The starting design is a nanobody modelled against a DUF1659 domain-containing protein from the Terrabacteria group. It lies across two target helices and the loop between them, using mainly its second and third binding loops (CDR2 and CDR3). No binding has been measured here: the structures are predicted, and every outcome below is a computed estimate based on them. Residues are numbered sequentially along each chain shown.

Target sequence: MGKMQLLFSNEVTLDDNRSMRLEYKITENLKADSGEPYYGIQIAKYLGNNVEIDEIKGISYSKDKVEAIIKILYENVVTPISMVEIIDDLITLEAV

Starting nanobody sequence: EVQLQASGGGLVQPGGSLRLSCAASGITLDNYLMSWYRQAPGKQREVVATILPNGEKFYQDSVEGRFTISRDMAKNTVYLQMNSLKPEDTAVYFCNAKNLRNAALRYWGQGTQVTVSS

Here is the predicted structure of the unmutated complex.
Amino acid sequence: MGKMQLLFSNEVTLDDNRSMRLEYKITENLKADSGEPYYGIQIAKYLGNNVEIDEIKGISYSKDKVEAIIKILYENVVTPISMVEIIDDLITLEAV
Amino acid sequence: EVQLQASGGGLVQPGGSLRLSCAASGITLDNYLMSWYRQAPGKQREVVATILPNGEKFYQDSVEGRFTISRDMAKNTVYLQMNSLKPEDTAVYFCNAKNLRNAALRYWGQGTQVTVSS
Repeated sequence: MGKMQLLFSNEVTLDDNRSMRLEYKITENLKADSGEPYYGIQIAKYLGNNVEIDEIKGISYSKDKVEAIIKILYENVVTPISMVEIIDDLITLEAV
Repeated sequence: EVQLQASGGGLVQPGGSLRLSCAASGITLDNYLMSWYRQAPGKQREVVATILPNGEKFYQDSVEGRFTISRDMAKNTVYLQMNSLKPEDTAVYFCNAKNLRNAALRYWGQGTQVTVSS
């Protein structure tokens, strides 16, 4: 049902020489009753054998607003475990 | 061993100014979302201002244009300059730090009282 598009990726070399790779994706899900697209965010973190993923499926009907939030997350290297709290703060302060 | 020490509160007349300071130890600011929160009597604690490691700043509508969040990386300190204070700004103000890579690493400073009264 949902669609997903990679917008940004980031690769950070840690102090122990491991690479942490982050993928920032916009998601599109259709509302069950209207078929109208509703946009969300997924962040995936790859480090060694570990994959950590978190997602908020629906944030706004405005693709532009969700893309602006994703850009902030990418620029500040926000990871999956932190994404929900950080996004909540950004929405509360109407940062986009 | 992480500590956030907030200071600079006090009693001030409407229209006055105060500057809050939050001195951090045990962390460096470059990986943290730094925020000021406030809690007025009978109300829930609410975020007032935040500054991101890349320098972007965001404010609650009710304080935008009057309050300025800033930081001094050399002193490991975050500030809240509060101008044109109103009675509705009366609250206990708290400094908060959230790690952008792991939000389980989050810290609260002790509050500093701000009272705006004629």

In the modelled complex, the nanobody's CDR2 covers a greasy strip of the target. Its Phe58 packs on Ile72, Leu90, Leu93 and Ala95, while its Leu52 and Asn54 sit on the target's Asn76. CDR3 follows the target's loop: the nanobody's Leu100 packs on Val78 and Ile86, and Arg101 reaches Asn76, Val77 and Thr79. At the edges, the nanobody's Lys98 and Arg106 form salt bridges with the target's Asp89 and Glu85. Less comfortably, its Glu56 and Asp61 lie near the target's Glu75 and Glu94, which carry the same charge. Each variant below is compared with the incumbent, the best design so far, which at first is this one.

The variant p.Tyr59Asn/p.Arg101Phe is expected to be a weaker binder, so the incumbent stays. Tyr59, in CDR2, only brushes the target's Leu93. Arg101, in CDR3, does more: its side chain hydrogen-bonds to the backbone of the target's Asn76 and packs on Val77 and Thr79, while its own backbone bonds to Thr79. The model finds no reliable pose for the variant, so there are no new contacts to compare. Phe cannot replace the side-chain hydrogen bond, which may be part of the cost, though the two substitutions cannot be separated.

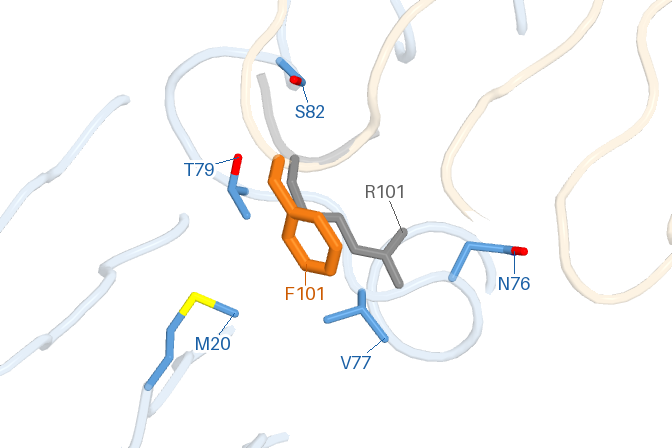
Close-up of p.Arg101Phe near the target's Met20, Asn76, Val77, Thr79 and Ser82, with the old side chain in gray, the new one in orange and the target's residues in blue. In every panel, a dashed line is a polar contact in that particular model; a bond that most other predictions lack is treated as absent in the text.

With p.Leu33Lys/p.Leu52His, predicted affinity falls sharply, and the substitutions are dropped. In the incumbent, Leu33 of CDR1 packs on the target's Ile86, and Leu52 of CDR2 packs on Asn76. Neither contact can be checked in the variant, whose predicted pose is unreliable. A likely factor is the charged Lys replacing a greasy side chain beside Ile86, but His52 arrives at the same time and may share the blame.

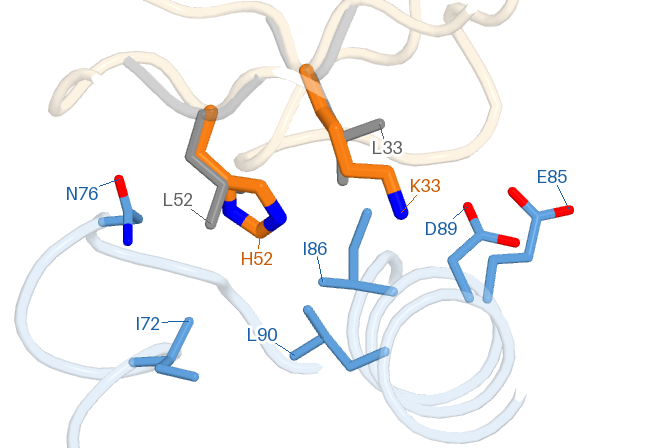
Close-up of p.Leu33Lys/p.Leu52His laid onto the earlier design's pose, with the target's Ile72, Asn76, Glu85, Ile86, Asp89 and Leu90.

The CDR2 pair p.Asn54Arg/p.Glu56Val is computed to be unfavorable, leaving the incumbent in place. Asn54 packs on the target's Asn76 and bonds to it through its backbone; Arg54 merely grazes Glu75 and Asn76. Val56 removes a negative charge from beside the target's Glu75 but makes no steady contact of its own. Relieving that repulsion does not rescue the pair, perhaps because the hold on Asn76 is loosened.

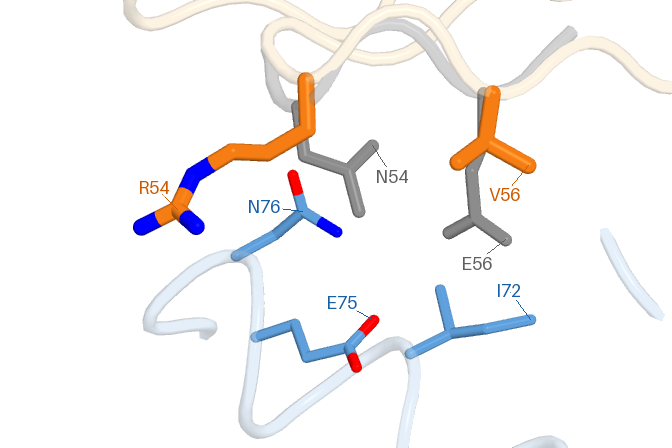
Close-up of p.Asn54Arg/p.Glu56Val near the target's Ile72, Glu75 and Asn76.

For p.Asn54Leu/p.Leu100Ile, predicted affinity is essentially unchanged, and the incumbent is kept. Leu54 retains the backbone hydrogen bond to the target's Asn76 and adds packing on Glu75. In CDR3, Ile100 still packs on Val78 and Ile86 and now touches Asn76, but the backbone bond to Thr79 is gone. Leu and Ile are similarly sized and equally greasy, which fits the small net effect, although opposing effects from the two substitutions could also cancel.

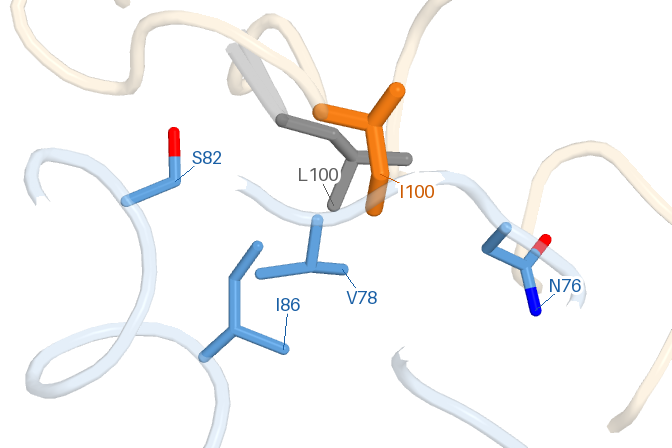
Close-up of p.Leu100Ile near the target's Asn76, Val78, Ser82 and Ile86.

In CDR3, p.Arg101Lys/p.Ala103Pro is expected to be a weaker binder and is not carried forward. Lys101 only skims the target's Thr79, Ile81 and Ser82, giving up Arg101's hydrogen bonds to Asn76 and Thr79. Pro103 packs on Ile81, but Ala103's backbone bond to Ser82 disappears, as do those of the neighboring Asn99 and Asn102. Since Lys keeps the positive charge, charge alone is probably not what makes Arg101 useful; how much of the loss belongs to Pro103 is unclear.

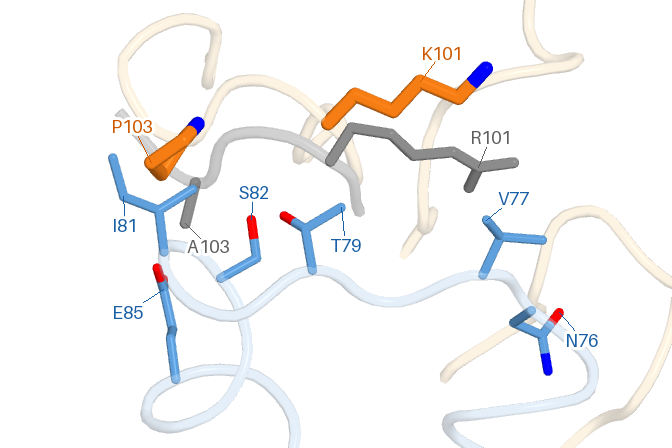
Close-up of p.Arg101Lys/p.Ala103Pro near the target's Asn76, Val77, Thr79, Ile81, Ser82 and Glu85.

The single substitution p.Leu52Asp brings a large fall in predicted affinity, so Leu52 stays. This CDR2 residue packs on the target's Asn76, close to Ile72. With Asp there, the model no longer settles on a dependable pose. Nothing else changes, so the loss belongs to this position: a small, charged side chain probably cannot replace Leu's greasy bulk.

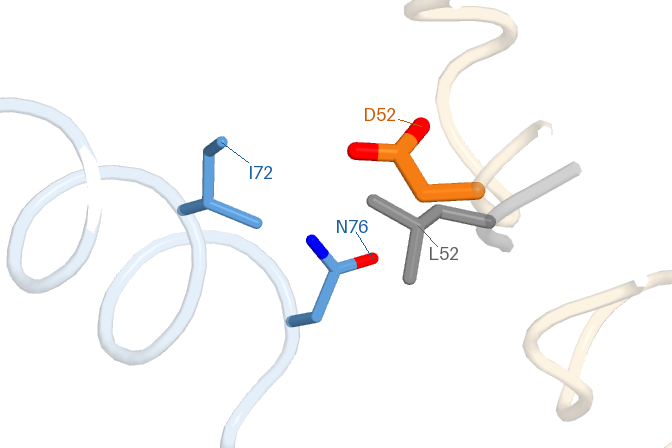
Close-up of p.Leu52Asp near the target's Ile72 and Asn76.

The variant p.Pro53Thr/p.Phe58Tyr is computed to be unfavorable, and the incumbent stands. Thr53 turns Pro53's light touch on the target's Asn76 into a hydrogen bond. Tyr58 still packs on Ile72, Leu93 and Ala95 but loses Leu90. Tyr's added hydroxyl may sit poorly in such greasy surroundings, though Thr53 could also contribute to the loss.

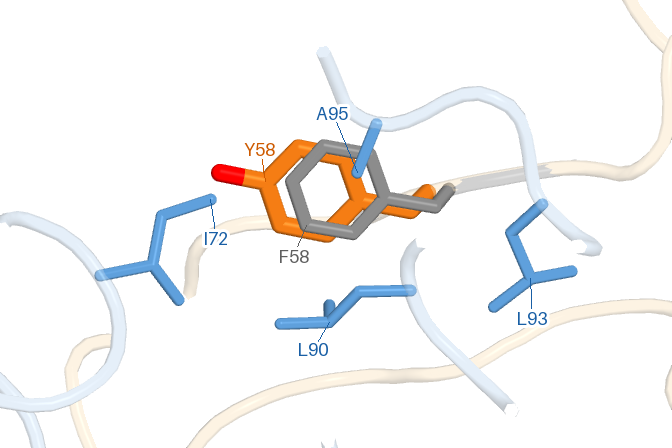
Close-up of p.Phe58Tyr near the target's Ile72, Leu90, Leu93 and Ala95.

For p.Tyr59Asp, the prediction shows no real change, and the incumbent remains. Tyr59 and Asp59 alike make only slight contact with the target's Leu93. With so little at stake, this edge of CDR2 appears tolerant even of a swap from a large aromatic to a small charged residue.

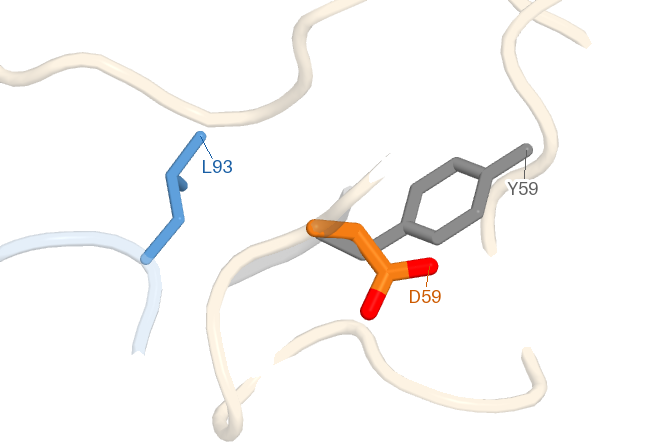
Close-up of p.Tyr59Asp near the target's Leu93.

Pairing CDR1 with CDR3, p.Leu33Glu/p.Asn99Gln is expected to be a much weaker binder and is set aside. Leu33 packs on the target's Ile86, while Asn99 bonds to Ser82 through its backbone. The variant has no trustworthy pose in which to follow either contact. Together with the earlier Lys33 variant, this suggests that charge of either sign suits the spot beside Ile86 poorly, but both tests carry a second substitution.

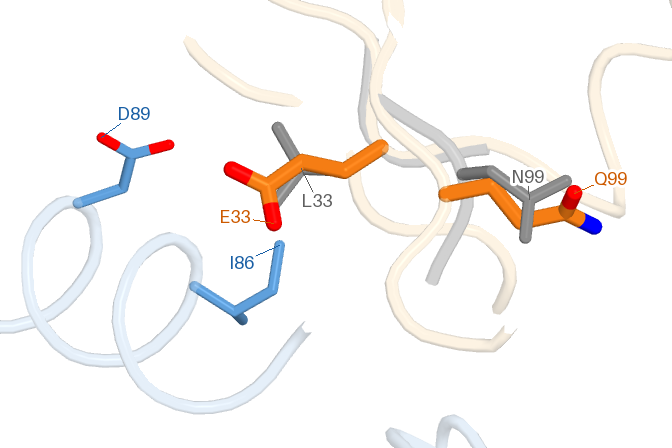
Close-up of p.Leu33Glu/p.Asn99Gln laid onto the earlier design's pose, with the target's Ile86 and Asp89.

Predicted affinity falls for p.Leu52Trp/p.Asn102Pro, and neither substitution is retained. Trp52 actually spreads over more of the target than Leu52, packing on Ile72, Asn76, Val78, Ile86 and Leu90. Meanwhile CDR3 shifts: Pro102 moves from Ile81 to Leu14 and Met20, and backbone hydrogen bonds from residues 99, 100 and 102 are lost. Those losses may outweigh the aromatic packing, so the result does not count clearly against Trp52 itself.

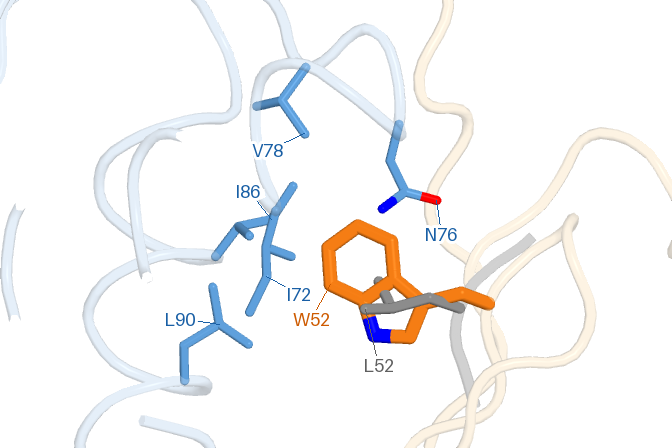
Close-up of p.Leu52Trp near the target's Ile72, Asn76, Val78, Ile86 and Leu90.

The variant p.Asn102Gln is computed to be neutral, about level with the incumbent, which stays. Asn102 packs on the target's Ile81 and bonds to Ser82 through its backbone; Gln102 makes only passing contact with Leu14, Thr79 and Ile81. Ala103 also loses its contacts with Ser82, while Arg106 gains packing on Glu85. Asn and Gln are both polar and uncharged, which may help this part of CDR3 absorb the change.

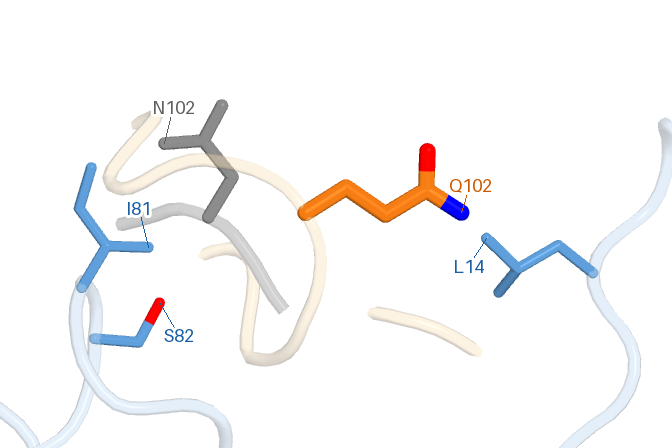
Close-up of p.Asn102Gln near the target's Leu14, Ile81 and Ser82.

The variant p.Pro53Leu/p.Arg101His is expected to be a weaker binder, and the incumbent is unchanged. Leu53 gains a backbone hydrogen bond to the target's Asn76. His101 packs on Leu14, Met20 and Val77, but the hydrogen bonds Arg101 makes to Asn76 and Thr79 vanish. The shorter His may not reach as Arg does, though Leu53 also changes the setting.

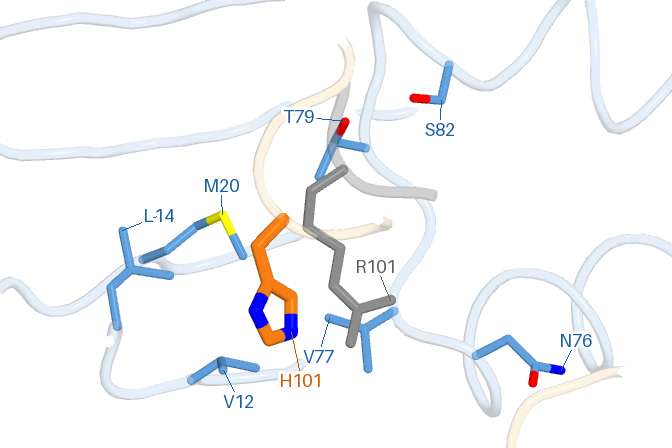
Close-up of p.Arg101His near the target's Val12, Leu14, Met20, Asn76, Val77, Thr79 and Ser82.

With p.Asn99Leu alone, predicted affinity falls, so Asn99 is kept. Its backbone hydrogen bond to the target's Ser82 is replaced by a faint touch from Leu99. Next door, Leu100 loses its packing on Val78 and its backbone bond to Thr79. A greasy side chain seems to gain nothing here to offset the lost hydrogen bonds.

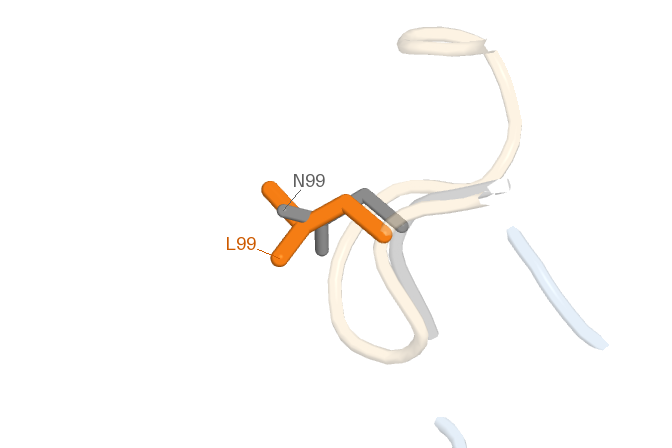
Close-up of p.Asn99Leu, where no target residue is close enough to be drawn.

The CDR1 substitution p.Leu29Phe is computed to be favorable and becomes part of the new incumbent. Neither Leu29 nor Phe29 makes steady contact with the target. The contacts therefore do not explain the gain; an indirect effect within the nanobody is possible, but nothing here shows one.

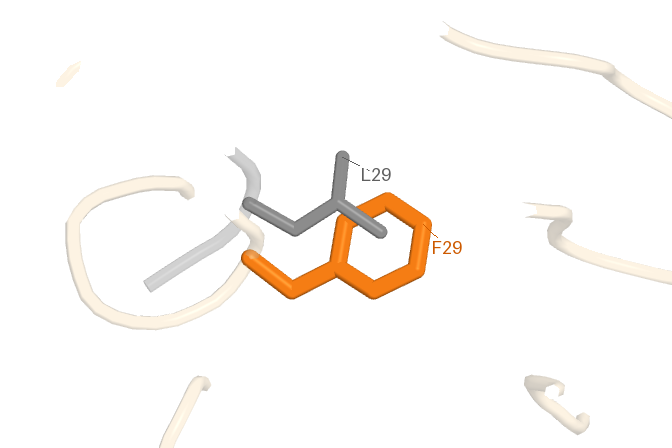
Close-up of p.Leu29Phe, where no target residue is close enough to be drawn.

Built on that design, p.Pro53Gly/p.Glu56Asp is expected to be a stronger binder, and both substitutions are carried forward. Gly53 exchanges Pro53's packing on the target's Asn76 for a backbone hydrogen bond to it. Asp56 remains near Glu75, with the same unfavorable charge. Leu100 gains Asn76 but loses Val78, Ile86 and its bond to Thr79, so the contacts give a mixed picture and do not show which substitution helps.

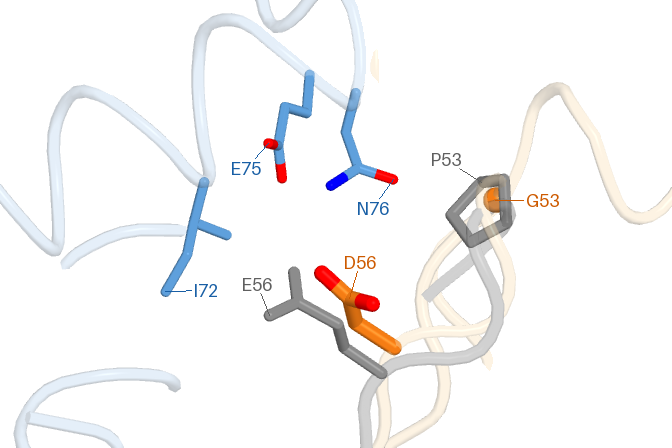
Close-up of p.Glu56Asp/p.Pro53Gly near the target's Ile72, Glu75 and Asn76.

Against this new incumbent, p.Gly53Ala/p.Arg101Ser brings a steep drop in predicted affinity and is rejected. Ala53 keeps the backbone hydrogen bond to the target's Asn76. Ser101 keeps only the backbone bond to Thr79, losing the side-chain bond to Asn76 and the packing on Val77 and Thr79. Ser is probably too short to span that distance, though Ala53 cannot be excluded as a contributor.

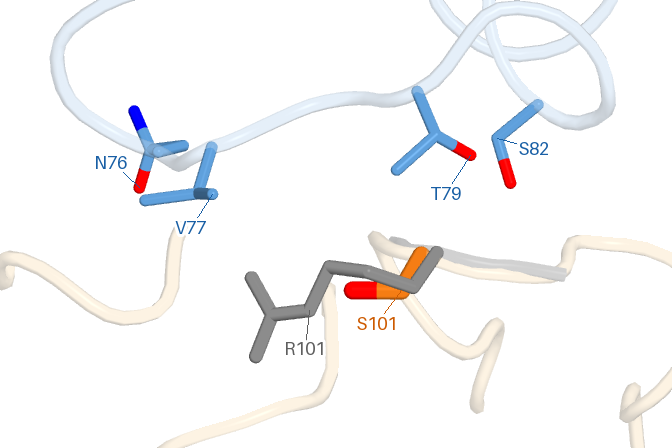
Close-up of p.Arg101Ser near the target's Asn76, Val77, Thr79 and Ser82.

Tested alone, p.Arg101Tyr is computed to be strongly unfavorable, and Arg101 remains. Tyr101 still packs on the target's Val77 and keeps the backbone bond to Thr79, but its side chain makes no hydrogen bond to Asn76. Bulk and an aromatic ring evidently do not compensate in the model, and the missing bond is a plausible reason.

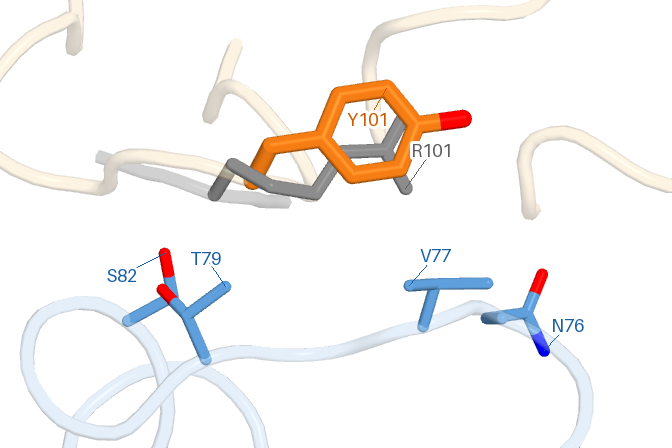
Close-up of p.Arg101Tyr near the target's Asn76, Val77, Thr79 and Ser82.

Predicted affinity rises with p.Leu52Tyr/p.Arg101Gln, which becomes the incumbent. Tyr52 extends Leu52's packing on the target's Asn76 to Ile72, Ile86 and Leu90. Gln101 has no charge, yet its side chain hydrogen-bonds to the backbones of Asn76 and Val77, and its own backbone still bonds to Thr79. Leu33 loses Ile86 and Asn99 loses Ser82, so the gain is not uniform. Broader aromatic packing may help, but the pair does not reveal each substitution's share.

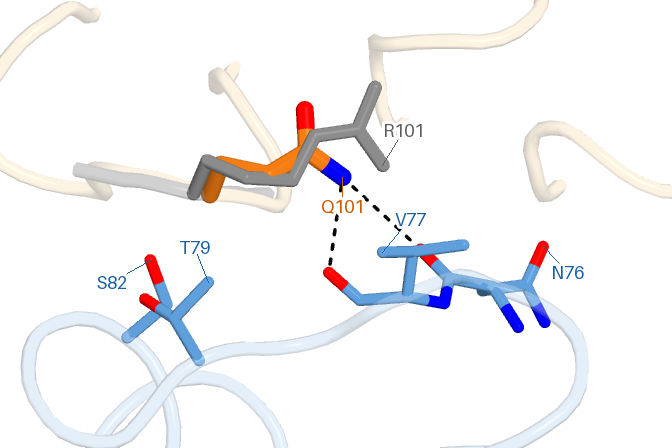
Close-up of p.Arg101Gln near the target's Asn76, Val77, Thr79 and Ser82.

This last incumbent is the best design overall, and is predicted to be a far stronger binder than the starting one. It carries p.Leu29Phe/p.Leu52Tyr/p.Pro53Gly/p.Glu56Asp/p.Arg101Gln.

Final nanobody sequence: EVQLQASGGGLVQPGGSLRLSCAASGITFDNYLMSWYRQAPGKQREVVATIYGNGDKFYQDSVEGRFTISRDMAKNTVYLQMNSLKPEDTAVYFCNAKNLQNAALRYWGQGTQVTVSS

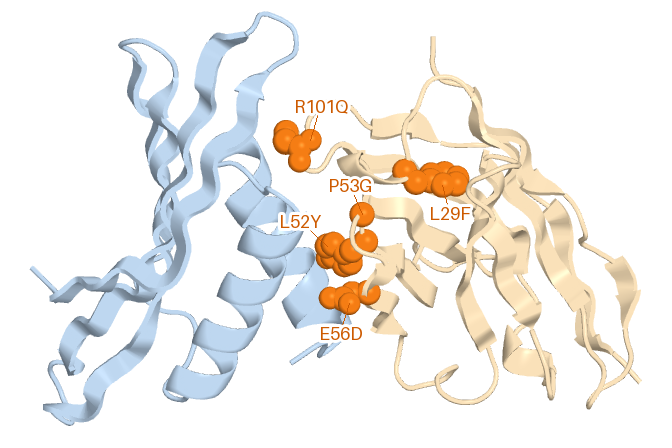
The whole final complex, with the target in pale blue, the nanobody in pale orange and the side chains that differ from the start shown as orange spheres.

What this target wants, as far as the predictions go, is a greasy CDR2 beside a CDR3 rich in hydrogen bonds. At nanobody position 52, they favor a large side chain that can pack along the target's Ile72, Asn76, Ile86 and Leu90. Tyr appears in a winning pair, whereas Asp alone is heavily penalized. Phe58 suits the nearby patch of Ile72, Leu90, Leu93 and Ala95; Tyr there appears only in a losing pair. Leu is the safer choice at 33, since both charged replacements occur in poorly ranked pairs.

At 101, the predictions favor a long, polar side chain that can hydrogen-bond to the backbone of the target's Asn76. Arg and Gln both do so. Tyr fails alone, and Phe, Lys, His and Ser appear only in losing pairs. Asn suits 99, where Leu alone is unfavorable. Asn54 keeps a firm hold on the target's Asn76, and Gly53 adds a backbone bond there, although its own share of the gain is unproven. Lys98 and Arg106 are worth keeping for their salt bridges with the target's acidic Glu85 and Asp89, but neither has been varied.

Positions 59 and 102 look more forgiving, given the neutral Asp59 and Gln102. Pro at 102 or 103 is best treated with caution, as each appears in a losing pair with lost CDR3 hydrogen bonds. Phe29 is favored for reasons the contacts do not reveal. Negative charge near the target's Glu75 and Glu94 looks undesirable in principle, yet the final design still carries Asp56 and Asp61, so removing it is an open question, not a rule.